Biochemist: A lone histidine sits in a loop of the otherwise largely helical site on our target, a DUF3253 domain-containing protein from Sphingomonadales. The binder is a nanobody, numbered sequentially along its chain.

The target sequence is MTEQADGSCDATEAIMTLLAARAADATICPSEVARALAADWRAAMPRVHAAVDRLVDGKHVRLSWKGSLMAARDGPYRIGRSTKPDTPPT

The starting nanobody is ELQLVESGGGLVQAGGSLTVSCAASGRTISDYSMGWSRQAPGKERELVAGITRRGFKVYADTVKGRFTISRDNAKNTLYLQMNSLKPEDTAMYYCAAFRVTPYGIEVDYWGQGTQVTVSG

Predicted complex (target, then binder):
Amino acid sequence: MTEQADGSCDATEAIMTLLAARAADATICPSEVARALAADWRAAMPRVHAAVDRLVDGKHVRLSWKGSLMAARDGPYRIGRSTKPDTPPT
Amino acid sequence: ELQLVESGGGLVQAGGSLTVSCAASGRTISDYSMGWSRQAPGKERELVAGITRRGFKVYADTVKGRFTISRDNAKNTLYLQMNSLKPEDTAMYYCAAFRVTPYGIEVDYWGQGTQVTVSG
């Protein structure tokens, strides 16, 4: 078992659980995720960004800023649910 | 298999507090992400609080700051402390054990629910 995968999995779980607890069209900010992971949330931000990048690459979430969608993380962003995942669920 | 039984629901005045519990049997809840969902009359079931296997807690915006999820692994029990209750919180509250996937959450086990009614 790998120690580093656990930290990455934690951020993914926090992102997806937070999104599930919000309206389908809502977005969340990455600092909100980081605050769920650690009291020192700023230190958790790199883990959040890494998990977001993987989720965007898999088309499981989408990013936006001020209402405009972003193809990839570049500067400030919010995280939203994907309306159509790349791999359909079974 | 995991069995989930909720208790602690009831009638409470607006502004009041209530704790609901979810007793688990058959399996250890520490192996699952756990949550509370609610369903009000005429509405869809919504997740209001979750706690991951590692213990990270998340809340819906409508309950953040008022509700607290917790679990006691020794008693195999999940809790939801509800404070500053509003009539809008009136719903059947369901305990859930779920997995987190890149596609969202998938609930593997549901309880039968406990009714919370907030008057005022």

Structural biologist: All the structures and binding outcomes here are computed, and none has been checked by experiment. Each mutant is compared with the reference, the best design so far.

Biochemist: Could p.Lys57Ile with p.Ile105Leu give the binder a tighter hold?

Structural biologist: Yes, a tighter hold is predicted, and this becomes the reference. In CDR2, Lys57 only grazes target Ala36, and isoleucine finds no steady partner. In CDR3, either residue at 105 rests against target Ala20. Some contacts elsewhere disappear, so the interface leaves the gain unexplained.

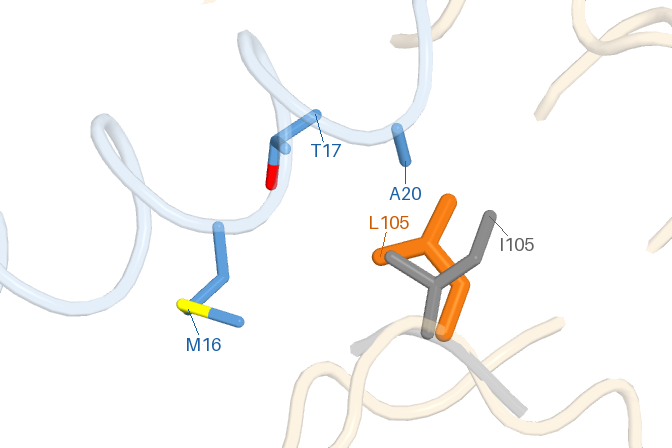
The p.Ile105Leu substitution, old side chain gray and new orange, with target Met16, Thr17 and Ala20 in blue. Only one of the repeated predictions is pictured each time, with dashes for its possible hydrogen bonds; a bond that most other predictions lack is treated as absent in the text.

Biochemist: With p.Phe56Leu and p.Tyr59Arg, is the binder stronger or weaker?

Structural biologist: Weaker, by prediction. Leucine keeps the phenylalanine's contacts with target Ala14 and Ala36. Tyr59 skims target Ala21 and Arg22, while arginine skims only Ala21. Repulsion from Arg22 is possible, but neither substitution is isolated.

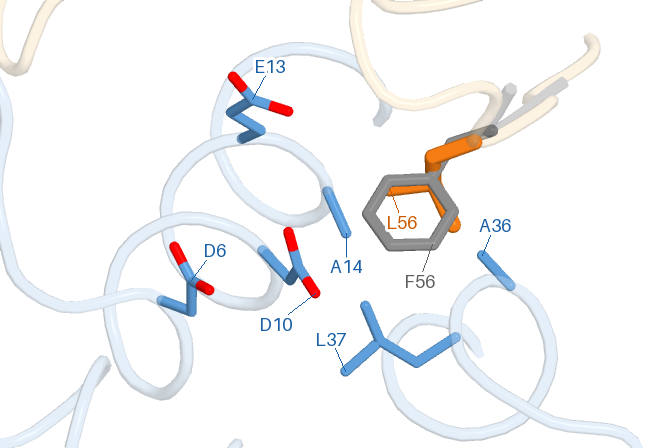
Binder p.Phe56Leu near target Ala14, Ala36 and Leu37.

Biochemist: Does p.Phe56Ile improve affinity?

Structural biologist: Yes, predicted affinity improves, and we carry it forward. Isoleucine retains target Ala14 and Ala36 and adds Asp10 and Leu37, while binder Arg54 settles against target Glu13. Its beta-branched shape probably fits this mostly nonpolar helical patch better than a flat ring.

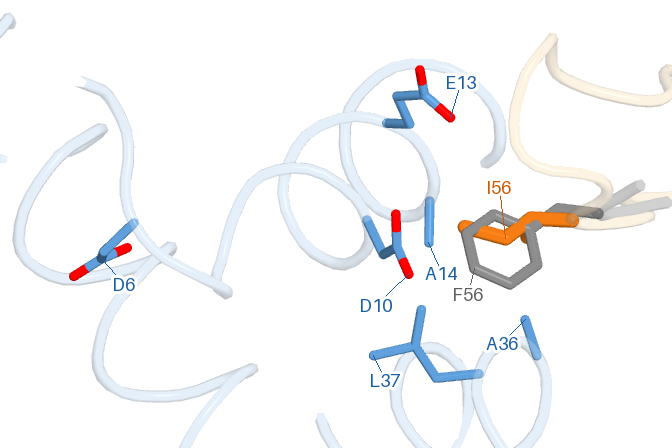
Binder p.Phe56Ile with target Asp10, Ala14, Ala36 and Leu37.

Biochemist: Could p.Arg54Asn with p.Ile56Asn tighten the hold?

Structural biologist: No, the modelled hold is far looser. Binder Arg54 forms salt bridges with target Asp10 and Glu13, whereas asparagine meets only Asp10, through a hydrogen bond and packing. Asn56 keeps just target Leu37. Losing both charge pairing and nonpolar surface plausibly explains the drop.

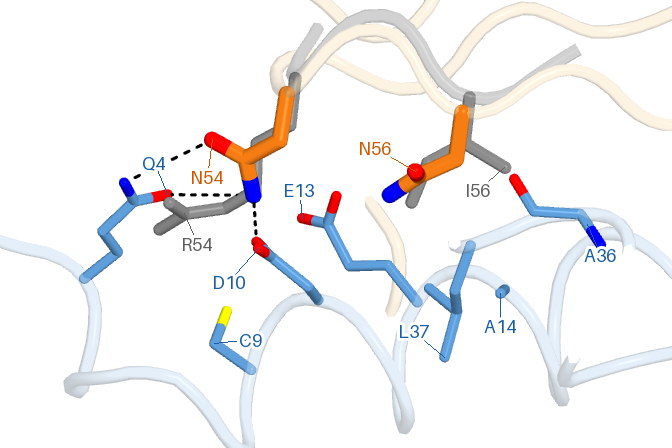
Binder p.Arg54Asn and p.Ile56Asn with target Asp10, Glu13 and Leu37.

Biochemist: Would p.Pro102Asp with p.Tyr103Asn make a stronger or weaker binder?

Structural biologist: Stronger in the prediction, so both enter the reference. Asp102 preserves proline's backbone hydrogen bond to target His60, adding a salt bridge to the target's own Arg54 and contact with its Leu55. Asn103 hydrogen-bonds to His60, where tyrosine simply leans against it. Either substitution could contribute.

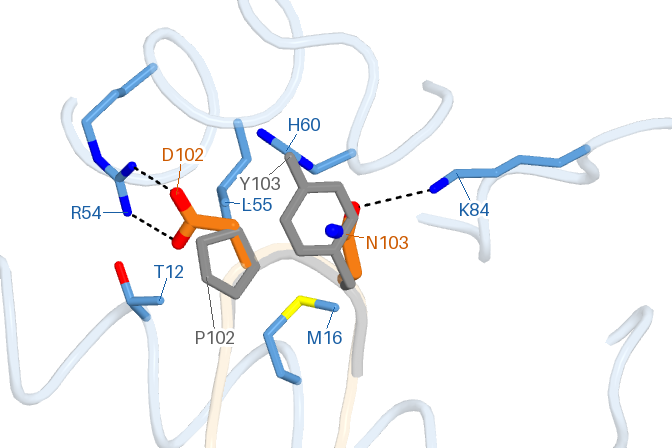
Binder p.Pro102Asp and p.Tyr103Asn with target Arg54, Leu55 and His60.

Biochemist: Does affinity improve with p.Asp102Ala and p.Asn103Tyr?

Structural biologist: No, computed affinity drops. Alanine stays on target His60 but loses target Arg54 and Leu55. Tyrosine trades the hydrogen bond at 103 for packing against target His60 and Pro85, which apparently cannot make up for the losses.

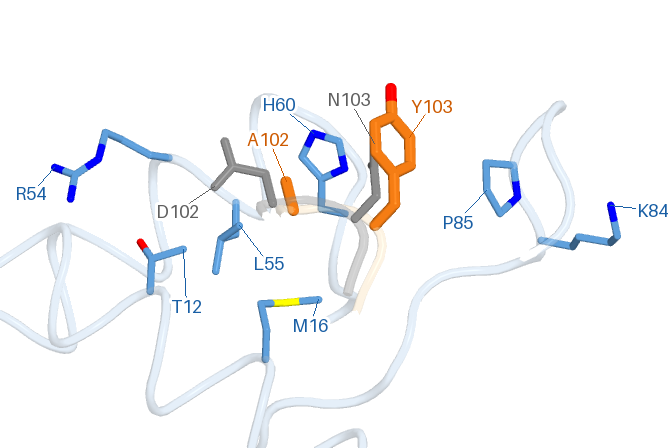
Binder p.Asp102Ala and p.Asn103Tyr with target Arg54, His60 and Pro85.

Biochemist: Could p.Asp102Gln with p.Asn103Leu give a tighter hold?

Structural biologist: No, a looser hold is expected. Glutamine hydrogen-bonds to target His60 but has no charge for the salt bridge. Leucine loses asparagine's hydrogen bond and merely brushes target Met16 and His60. Binder Val100 also slips off Met16.

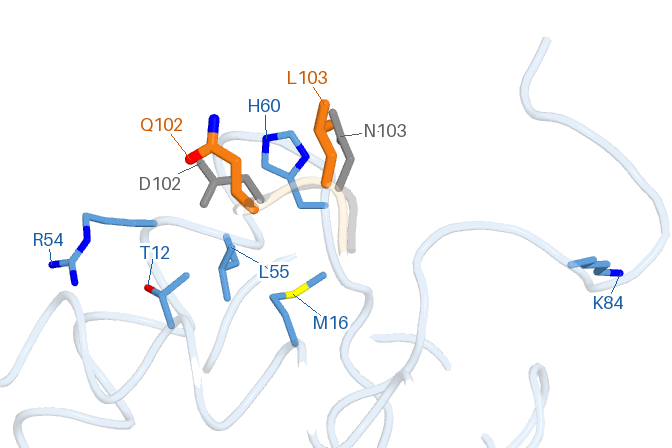
Binder p.Asp102Gln and p.Asn103Leu with target Met16, Arg54 and His60.

Biochemist: Stronger or weaker with p.Val58Leu and p.Asp102Pro?

Structural biologist: Weaker, as modelled. Leu58 adds target Ala14 to valine's contacts with Thr17 and Leu18, but proline gives up the salt bridge. Binder Thr52 also loses its hydrogen bond to target Glu13, so either loop could be responsible.

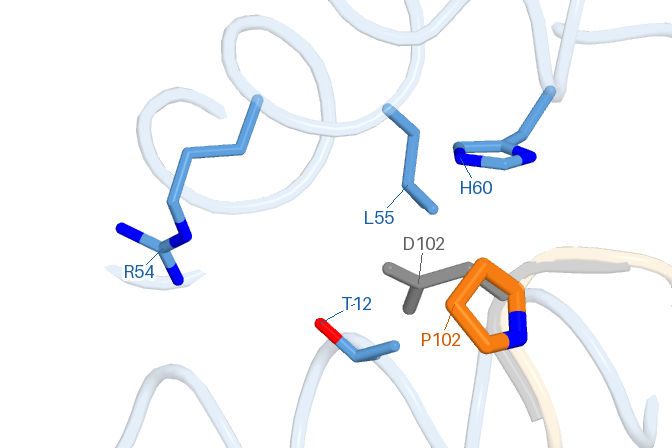
Binder p.Asp102Pro beside target Arg54, Leu55 and His60.

Biochemist: Do p.Thr52Ser and p.Ile56Leu improve affinity?

Structural biologist: No, predicted affinity falls sharply. Thr52 hydrogen-bonds to target Glu13 and touches Thr17, while serine hardly reaches Glu13. Leu56 stays on the nonpolar patch, exchanging target Asp10 for Glu13. Both substitutions remove beta branching, which may help seat CDR2.

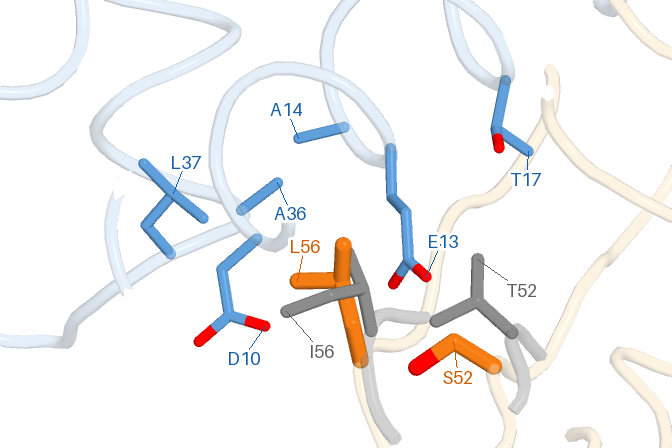
Binder p.Thr52Ser and p.Ile56Leu with target Asp10, Glu13, Thr17 and Leu37.

Biochemist: Could p.Tyr59Met with p.Gly104Arg tighten the hold?

Structural biologist: No, the computed hold is much looser. Before and after, 59 only grazes target Arg22 and 104 target Met16, so direct contacts explain little. Binder Thr52 loses its hydrogen bond and its contact with target Thr17, perhaps because replacing a flexible glycine shifts the fit.

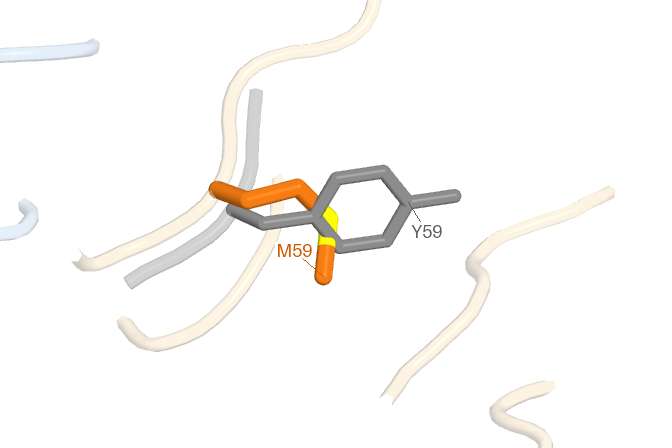
Binder p.Tyr59Met, with no target residue near enough to draw.

Biochemist: Would you call p.Asp102Ala alone stronger or weaker?

Structural biologist: Weaker, by prediction. The backbone bond to target His60 survives, but the salt bridge to target Arg54 and the contact with Leu55 go. This isolates the aspartate side chain as useful, probably through its charge.

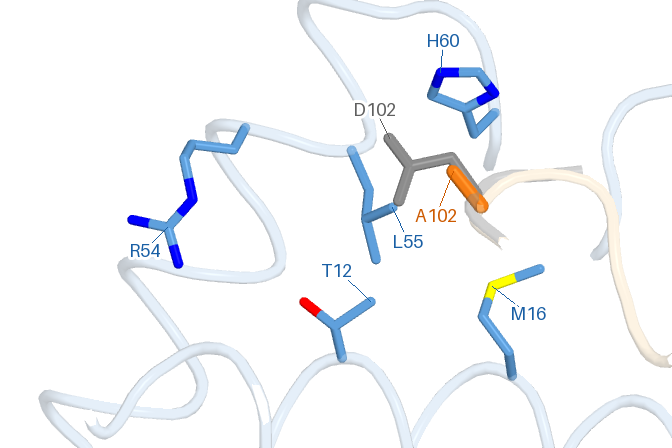
Binder p.Asp102Ala beside target Arg54, Leu55 and His60.

Biochemist: Does p.Val100Tyr with p.Asp102Ser raise affinity?

Structural biologist: No, modelled affinity drops steeply. Valine fits against target Glu13 and Met16, whereas tyrosine keeps only Met16. Serine retains just the backbone bond to target His60. Binder Thr52 loses its hydrogen bond too, suggesting a disturbance beyond CDR3.

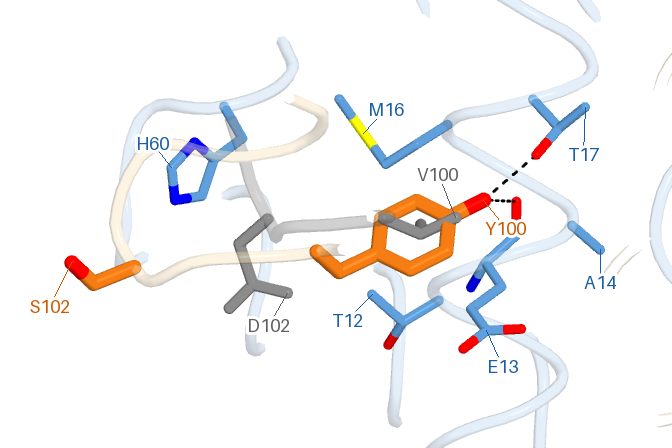
Binder p.Val100Tyr and p.Asp102Ser, the old binder overlaid on the new pose, with target Glu13, Met16 and His60.

Biochemist: Could p.Leu105Val give a tighter hold?

Structural biologist: No, the predicted hold stays similar, and the reference keeps leucine. The shorter valine loses target Thr17 but still covers Ala20, which seems to be enough.

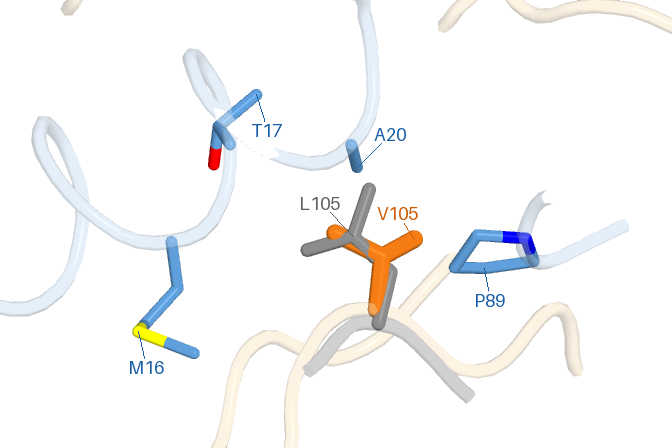
Binder p.Leu105Val with target Met16, Thr17 and Ala20.

Biochemist: Is the mutant with p.Arg53Leu and p.Leu105Ile stronger or weaker?

Structural biologist: Neither; it is computed to be comparable, so the reference stands. Both residues at 53 make only glancing contact with target Glu13. Ile105, like valine, keeps target Ala20 without Thr17.

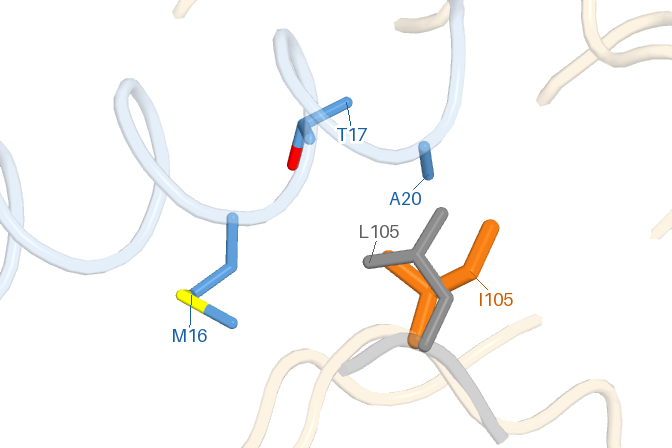
Binder p.Leu105Ile with target Met16, Thr17 and Ala20.

Biochemist: Do p.Val58Asn and p.Phe98Tyr improve affinity?

Structural biologist: No, expected affinity drops greatly. The mutant cannot be placed reliably on the target, so its contacts are unknown. In the reference, Val58 lies against target Thr17 and Leu18, while Phe98 only brushes Thr17. I suspect the polar amide at 58, though the pairing leaves that open.

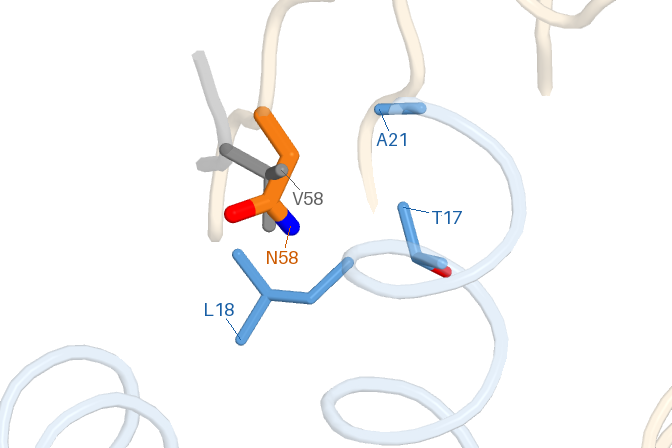
Binder p.Val58Asn with target Thr17, Leu18 and Ala21.

Biochemist: Could p.Val100Tyr alone tighten the hold?

Structural biologist: No, the predicted hold is far looser, even with Asp102 present. The ring keeps target Met16 but swaps Glu13 for Thr12, and binder Thr52 loses its Glu13 hydrogen bond and Thr17 contact. Tyrosine is probably too bulky for both loops to sit well on this helix.

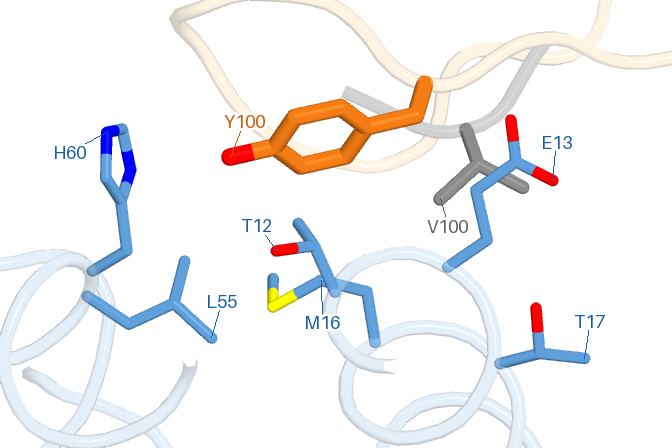
Binder p.Val100Tyr with target Thr12, Glu13 and Met16.

Biochemist: Stronger or weaker with p.Thr52Glu and p.Asp102Gln?

Structural biologist: Much weaker, as modelled. Glu52 replaces a hydrogen bond to target Glu13 with a nearby like charge, and Gln102 forfeits the salt bridge to target Arg54. Repulsion in one loop likely compounds lost attraction in the other.

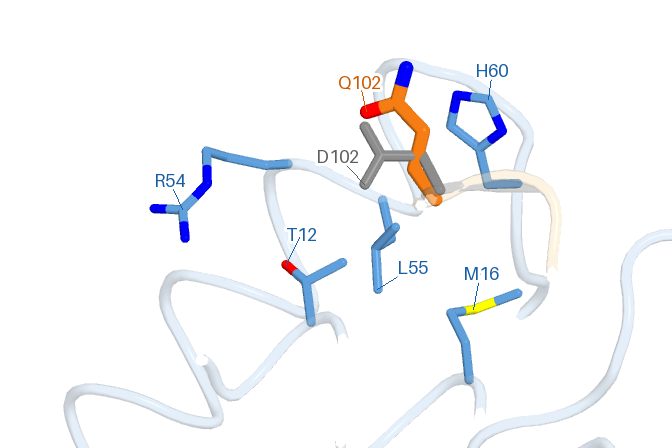
Binder p.Asp102Gln beside target Arg54, Leu55 and His60.

Biochemist: Does p.Arg53Gly improve affinity?

Structural biologist: No, predicted affinity is steady, and the reference is unchanged. Arginine and glycine alike scarcely meet target Glu13, so this side chain appears dispensable.

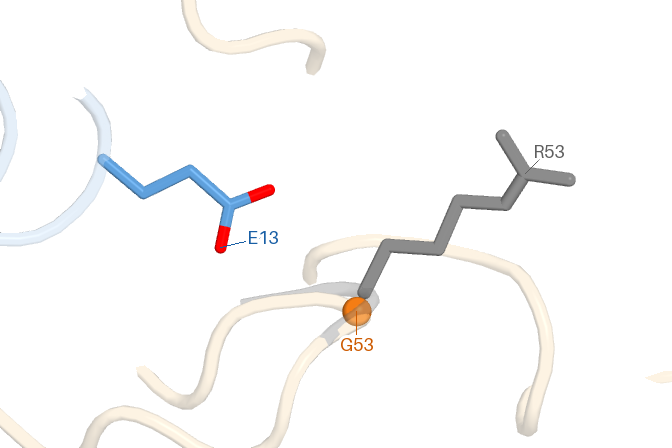
Binder p.Arg53Gly near target Glu13.

Biochemist: Which design ranks highest overall?

Structural biologist: The one carrying p.Phe56Ile, p.Lys57Ile, p.Pro102Asp, p.Tyr103Asn and p.Ile105Leu. It is predicted to bind far better than the start, with moderate confidence in its interface.

Its sequence is ELQLVESGGGLVQAGGSLTVSCAASGRTISDYSMGWSRQAPGKERELVAGITRRGIIVYADTVKGRFTISRDNAKNTLYLQMNSLKPEDTAMYYCAAFRVTDNGLEVDYWGQGTQVTVSG

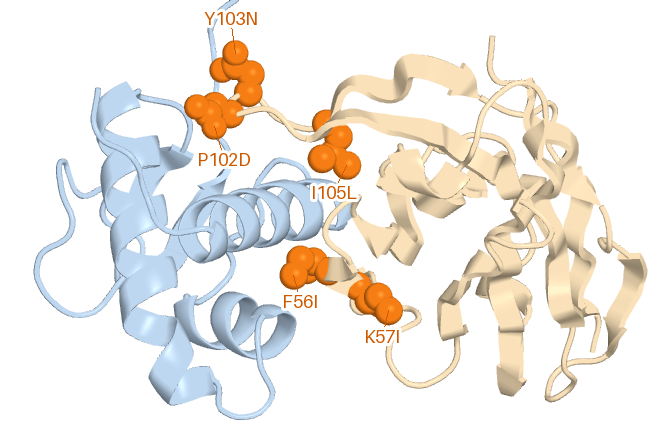
The whole final complex, target pale blue and binder pale orange, with side chains that differ from the start as orange spheres.

Biochemist: What does this target want from a binder?

Structural biologist: The predictions favor compact, branched side chains against its helices, flanked by complementary charges. Single substitutions support Ile56 on the patch around target Ala14 and Leu37, Val100 against target Glu13 and Met16, and Asp102 opposite target Arg54.

Paired substitutions suggest, less firmly, threonine at binder 52 and arginine at binder 54 for target Glu13, valine at 58 for target Thr17 and Leu18, and a hydrogen-bonding asparagine at 103 for target His60. The framework adds Leu47 against target Ala20 and Ala21, and Asp61 paired with target Arg22, though neither is varied.

Binder position 53 is permissive, and 105 accepts leucine, isoleucine or valine. The predictions argue against a bulky ring at 100 or a neutral residue at 102, and probably against an acid at 52 or polar amides at 56 and 58.